# Nanobody substitutions against a Rieske domain-containing protein from Pseudomonadota

Target sequence: MSFERGIVLAQLDALQDPGALVVVPHPDEPFASILLTRKGDRIAAFRNKCPHAGYPLQRSDGRVMVQEGRYIVCAAHGASFGIEDGRCAGGPCNNGDALERIAIVVRDGVVRVA

Starting nanobody, numbered sequentially like the target: QVQLVESGGGLVQSGDSLRLSCTASGRTFSELVIGWYRQAPGKRRELVADILPEGDTLYADSVKGRFTISRDNTKDTVYLQMNSLKPEDTAVYYCNAAVLGEIPEYWGKGTQVTVSS

This is the structural model for those sequences.
Amino acid sequence: MSFERGIVLAQLDALQDPGALVVVPHPDEPFASILLTRKGDRIAAFRNKCPHAGYPLQRSDGRVMVQEGRYIVCAAHGASFGIEDGRCAGGPCNNGDALERIAIVVRDGVVRVA
Amino acid sequence: QVQLVESGGGLVQSGDSLRLSCTASGRTFSELVIGWYRQAPGKRRELVADILPEGDTLYADSVKGRFTISRDNTKDTVYLQMNSLKPEDTAVYYCNAAVLGEIPEYWGKGTQVTVSS
């Protein structure tokens, strides 16, 4: 599912640095969620779908596991992905697997789909 | 560091056209998402239009069909062509620059557009 340009994903100050946050841009489509990541002056967005088995990456309480400020760890099976580039870094993901990137921009303190 | 210089504002009559320019420096222009925001007296600043490095555009509903944003990468400049101006378009217009996937954003000083009835 593609997301239309300009959709508000989050206020920037809702993301810890480093940190990650899952958002649902369309409340009536809860499985079409986006994973936001922040580290320093960089911010990224990915489709919230682990390439290993297609599960969302957050824990049942909604929190996203960030390891060492460097890796996003999928709650389902422990696959890890680089916080900035979303590329498979370990666990049950194949070399070359990556989270699907969504282009974003920060404007006036608001993270939006670009 | 990105520096933005706006020009082209002024006083015009309802129905007239204006073209605003925003020239960027201090960073590779082809990386920049450039947008125009406006703020009328007593109102919050709002997005008017923006344009991605590859040229994809977005417009506020209130200006669709009347305003056109474009970019000239040879002059490091973004233009906002404002046609069929209305008194409601009266505002200070600000140029804004950002880079996809980066948090810092940059603002120009703004240029006044006044549309008399």

All structures and binding effects described here were computed and are not experimental findings.

## CDR3 and the neighbouring CDR2 contacts

In the first step, E105D was predicted to make the nanobody a tighter binder than the starting design. The shorter CDR3 side chain still packed against target Arg107 and hydrogen-bonded to the backbone of Asp108, but gave up the bond to Gly109. Aspartate may hold its negative charge at a better distance from this loop. The variant became the working design.

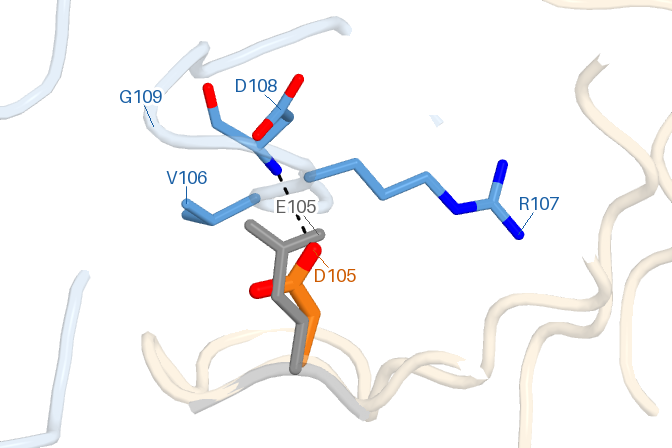
E105D beside target Arg107, Asp108 and Gly109, with the old side chain gray, the new one orange and target residues blue. Dashes in these pictures mark polar contacts in a single prediction; a bond that most other predictions lack is treated as absent in the text.

Once I103V was introduced, the predicted interaction persisted essentially unaltered. Valine lost isoleucine's contact with target Arg38 but kept the packing against Leu12, Asp41 and Ile43 and the backbone bond to Asp41. The extra carbon appeared dispensable, and the working design retained Ile103.

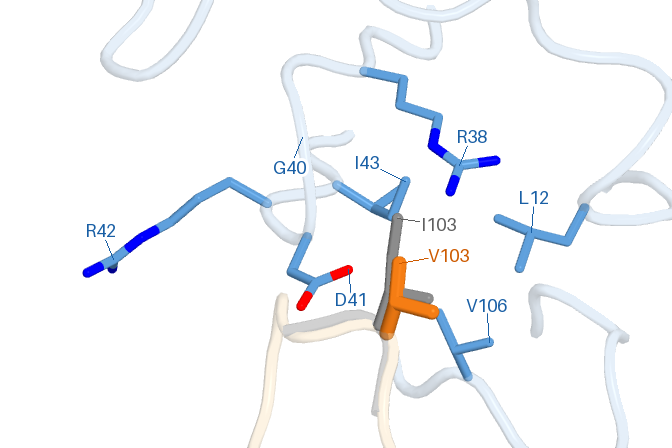
I103V among target Leu12, Arg38, Asp41 and Ile43.

The L58W/G101F variant was indistinguishable from the working design in computed binding. In CDR2, Trp58 kept leucine's contact with target Arg5, adding a bond to its backbone and packing against Gly6. In CDR3, Phe101 preserved glycine's backbone bonds to target Ile43 and Ile104 and lay along Arg101 through Ile104. The added contacts brought no net benefit, and neither substitution was kept.

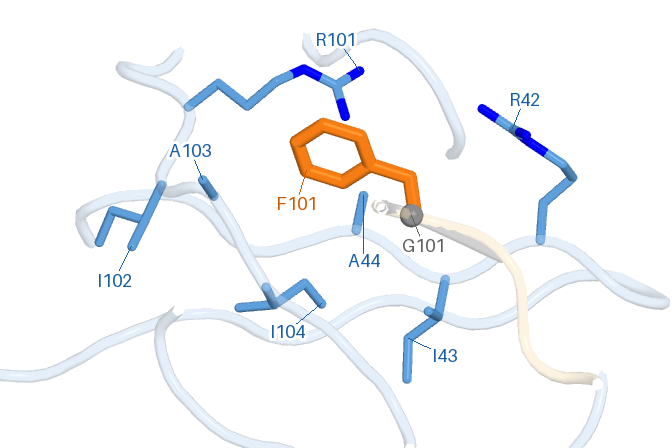
G101F near target Ile43 and Arg101 through Ile104.

With D105V, the binder was predicted to grip the target far worse. Valine only grazed target Val106 and Arg107 and, having no polar side-chain atoms, lost the bond to the Asp108 backbone. Binder Trp107 also lost contact with Asp108. The site appeared to need a polar group, and Asp105 stayed.

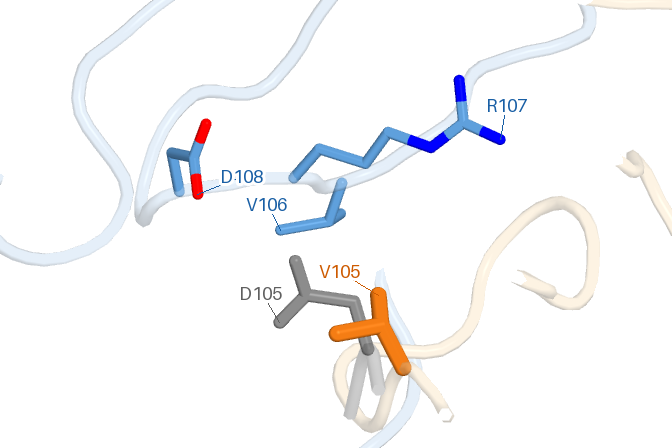
D105V beside target Val106, Arg107 and Asp108.

Against the target, the L52F form was predicted to perform on a par with the working design. Phenylalanine packed against target Arg5 and Ala114, as leucine had, while the salt bridge to Arg5 passed from binder Asp50 to Glu54. This CDR2 site seemed to accommodate a ring without profiting from it, and Leu52 was retained.

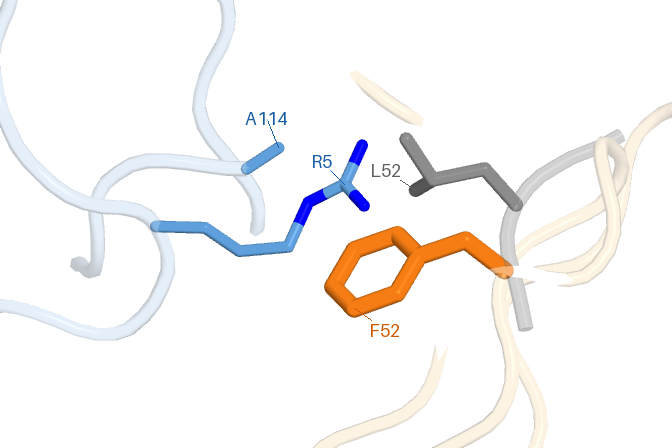
L52F beside target Arg5 and Ala114.

## The target strand around Ile104 and the Arg5 patch

L100M/G101V was expected to make the nanobody a much looser binder. Met100, like leucine, made only glancing contacts. Val101 packed against target Arg42 and kept the backbone bond to Ile43 but lost the one to Ile104. Branching close to the backbone may have disturbed this pairing, although the two substitutions were not tested separately. Both were discarded.

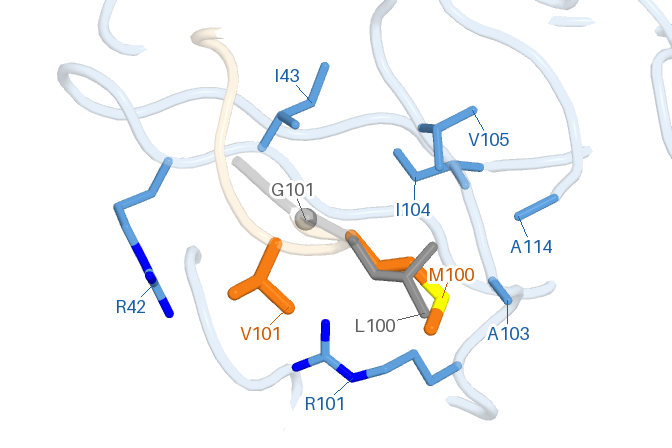
L100M/G101V near target Arg42, Ile43, Ile104 and Val105.

Once T57W/A98V was introduced, the modelled interaction weakened. Both original residues had been at the margin of contact, whereas Trp57 made a backbone hydrogen bond with target Arg5 and Val98 packed against Val105 and Arg107. These gains did not explain the decline, which could not be assigned to either substitution. The pair was dropped.

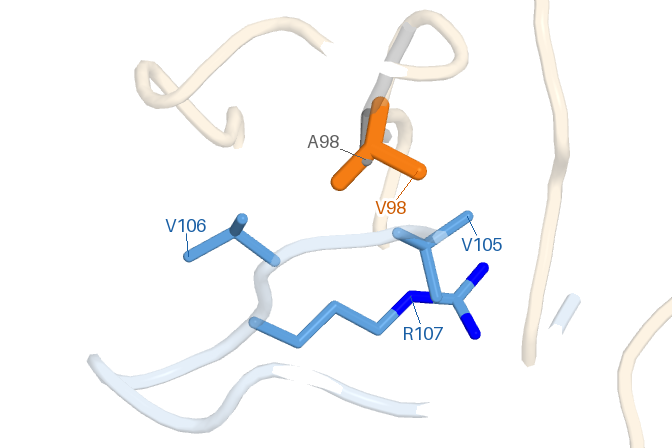
A98V beside target Val105, Val106 and Arg107.

L58G was indistinguishable in predicted binding from the working design. Removing the side chain all but eliminated its contact with target Arg5, while binder Val33 and Ala98 gained packing against target Val105 and Arg107, respectively. The leucine appeared to contribute little, but it remained in the working design.

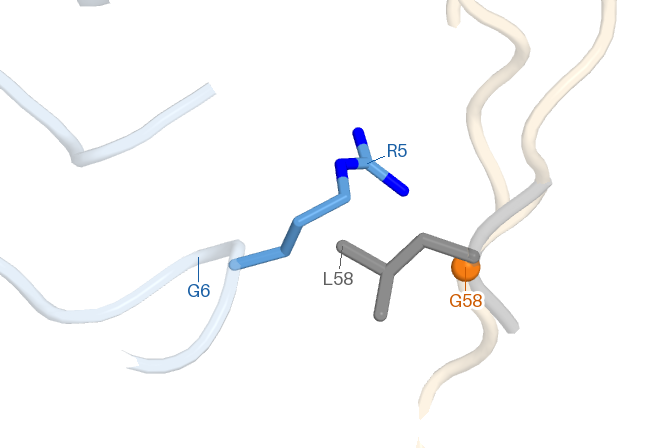
L58G near target Arg5 and Gly6.

With G101Y/E102K, the binder was predicted to grip the target better. Tyr101 kept the backbone bonds to target Ile43 and Ile104 and added packing against Arg101, Ala103 and Ile104. Lys102 still packed against target Arg42 but replaced glutamate's salt bridge with a normally unfavorable pairing of like charges.

The new aromatic packing may have outweighed that cost. However, similar packing by Phe101 had given no net gain alongside L58W, and neither substitution was isolated here. Both entered the working design.

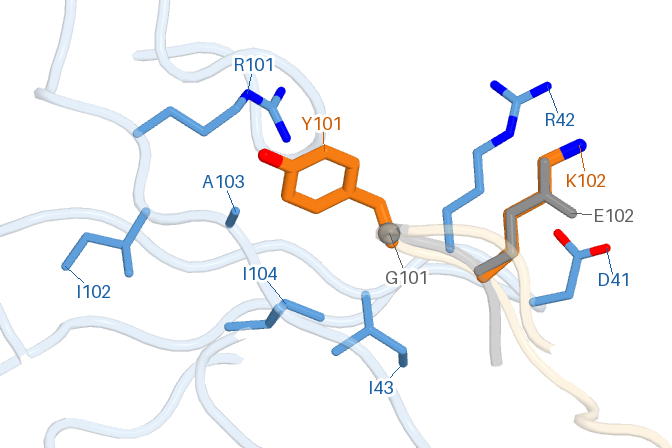
G101Y/E102K beside target Arg42, Ile43, Arg101, Ala103 and Ile104.

## Around target Arg107 and Arg5

Against the target, the D105E form was predicted to perform far worse than the updated working design. The restored glutamate packed against target Arg107 and again reached the Gly109 backbone as well as that of Asp108. Binder Ile103 exchanged contact with target Val106 for Arg38 and Ile43. The longer side chain may have shifted CDR3 unfavorably despite the extra bond, and Asp105 was kept.

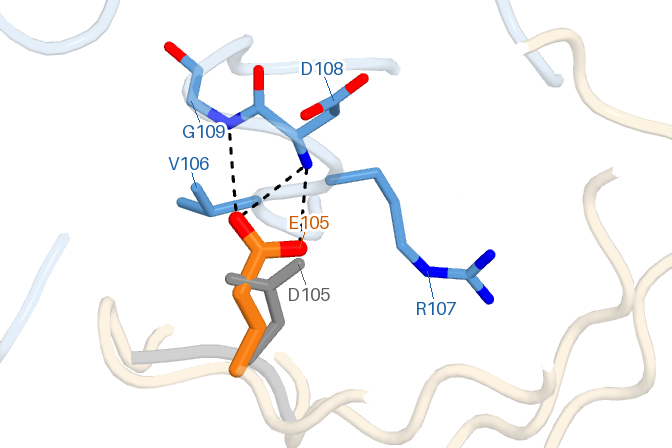
D105E beside target Arg107, Asp108 and Gly109.

L52I was predicted to leave the binder neither tighter nor looser. Isoleucine lost leucine's packing against target Ala114 and only brushed Arg5. Several hydrogen bonds to target Arg5 and Arg107 disappeared elsewhere, while packing against Val105 increased. As with phenylalanine, the exact shape at position 52 seemed to matter little, and leucine stayed.

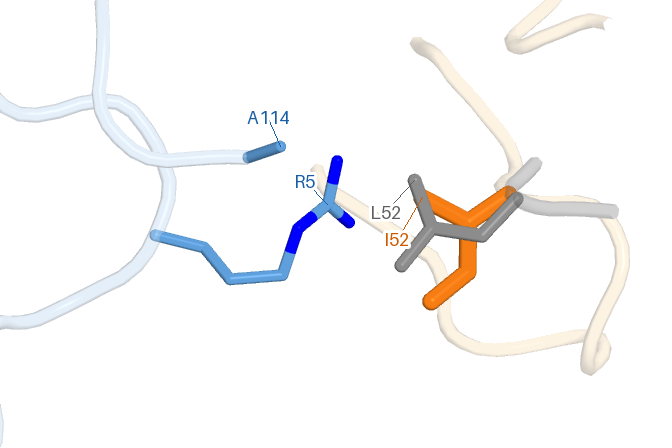
L52I near target Arg5 and Ala114.

Once D105Y was introduced, the predicted interaction weakened sharply. Tyrosine kept aspartate's contact with target Arg107 and its bond to the Asp108 backbone, and added packing and a further hydrogen bond with Asp108. However, the salt bridge from binder framework Arg45 to Asp108 was lost. The bulky, uncharged ring may have displaced that interaction, and it was not adopted.

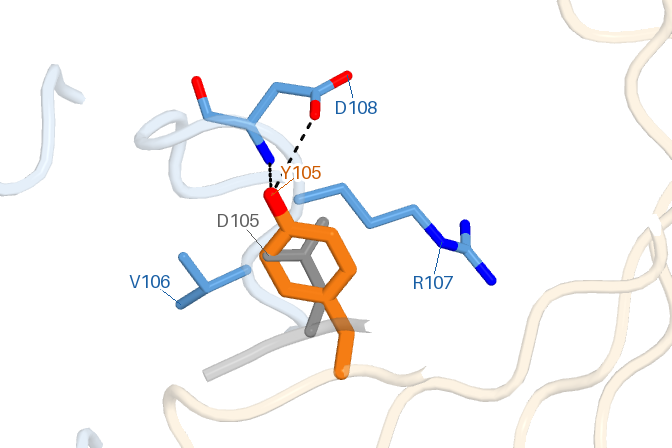
D105Y beside target Val106, Arg107 and Asp108.

The I103V/D105E variant was predicted to bind more loosely than the working design. Val103 kept its contacts with target Leu12 and Asp41 but lost Val106. Glu105 spread across target Val106 through Asp108 and regained the bond to Gly109. The earlier single substitutions pointed to glutamate as the likelier cause, although I103V had been tested in a different background. Neither was retained.

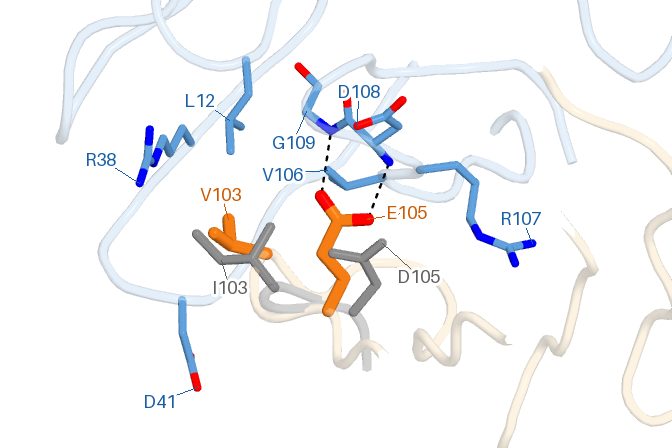
I103V/D105E among target Leu12, Asp41 and Val106 through Gly109.

## CDR1 and the adjacent CDR3 positions

With I34M, the binder was predicted to grip the target better. In CDR1, Ile34 had only grazed target Arg107, and methionine made no persistent target contact. Binder Val33 and Ala98 gained packing against target Val105 and Arg107, respectively, while Val33 and Asn96 lost hydrogen bonds to Arg107. Similar shifts had accompanied neutral substitutions, so the contacts did not explain the gain, which may have arisen within the nanobody. Met34 joined the working design.

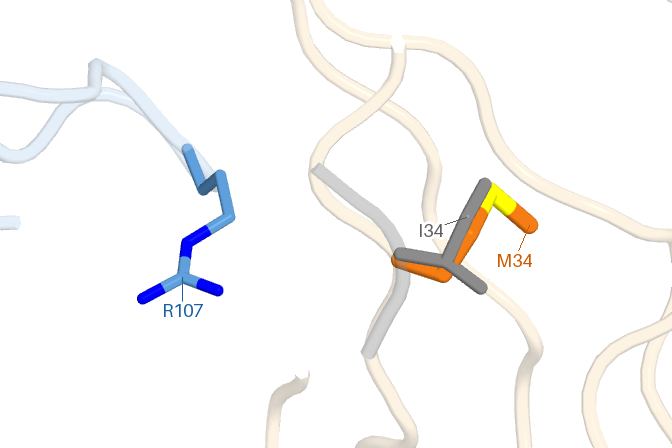
I34M near target Arg107.

Against the target, the L100R/Y101L form was predicted to perform far worse than the working design. Arg100 packed against target Ala114, which leucine had only brushed. Leu101 lost all of tyrosine's packing and the backbone bond to target Ile104, keeping only the bond to Ile43. The same bond had disappeared with L100M/G101V, suggesting that it mattered, although position 100 changed in both cases. The pair was discarded.

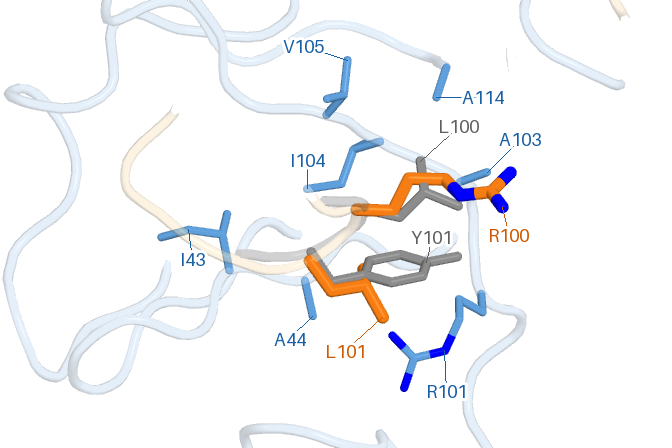
L100R/Y101L near target Ile43, Arg101, Ile104 and Ala114.

N96W was predicted to make the nanobody a much looser binder. Tryptophan kept asparagine's contact with target Arg107 and also reached Val105, but binder Asp50 and Ala98 no longer packed against Arg107. The large ring may have crowded the arginine away from these partners, and Asn96 was retained.

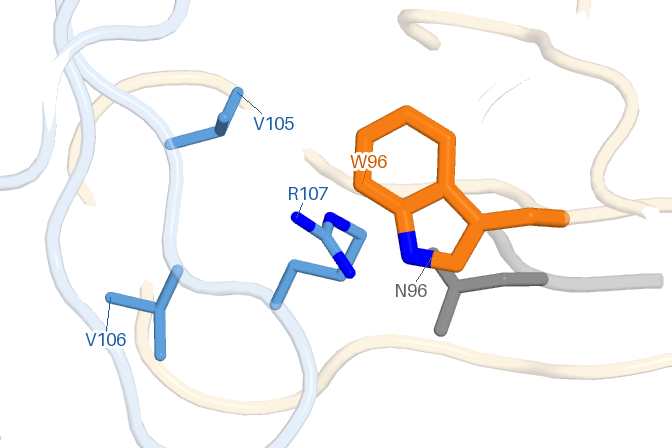
N96W beside target Val105, Val106 and Arg107.

## What the predictions favored

The best design carried I34M/G101Y/E102K/E105D. It had a confidently modelled interface and was predicted to bind far better than the starting nanobody.

Final sequence: QVQLVESGGGLVQSGDSLRLSCTASGRTFSELVMGWYRQAPGKRRELVADILPEGDTLYADSVKGRFTISRDNTKDTVYLQMNSLKPEDTAVYYCNAAVLYKIPDYWGKGTQVTVSS

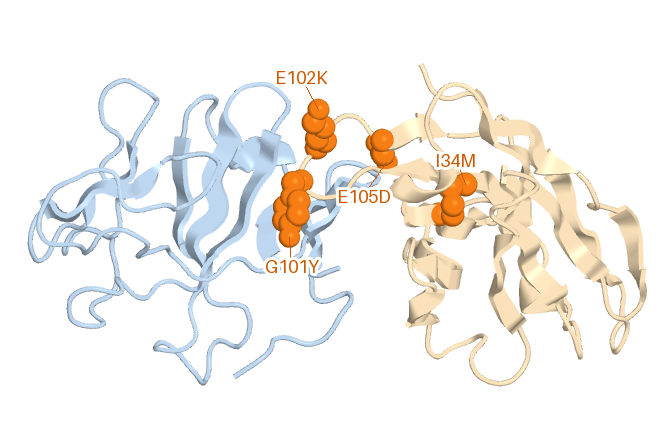
The final complex, with the target pale blue, the binder pale orange and side chains that differ from the start as orange spheres.

The predictions favored a CDR3 that paired its backbone with the target, through binder position 101 to Ile43 and Ile104 and through position 103 to Asp41. Glycine, phenylalanine and tyrosine at 101 all preserved this pairing, and tyrosine accompanied by Lys102 gave a gain. Valine or leucine at 101, each combined with a change at 100, fared poorly. Position 103 accepted either isoleucine or valine against target Leu12.

Target Arg107 and Asp108 anchored the other side of the interface. The models favored a short acidic side chain at binder position 105, where aspartate outperformed glutamate, valine and tyrosine, and compact asparagine over tryptophan at 96. The best design also retained salt bridges from binder Asp50 to target Arg5 and Arg107 and from binder Arg45 to Asp108, with framework Tyr37 and Trp107 packed alongside.

Methionine was preferred to isoleucine at binder position 34, apparently indirectly, while positions 52 and 58 near target Arg5 were permissive. Overall, the predictions argued against adding bulk around target Arg107 or giving up the backbone bond to target Ile104, even in exchange for new contacts.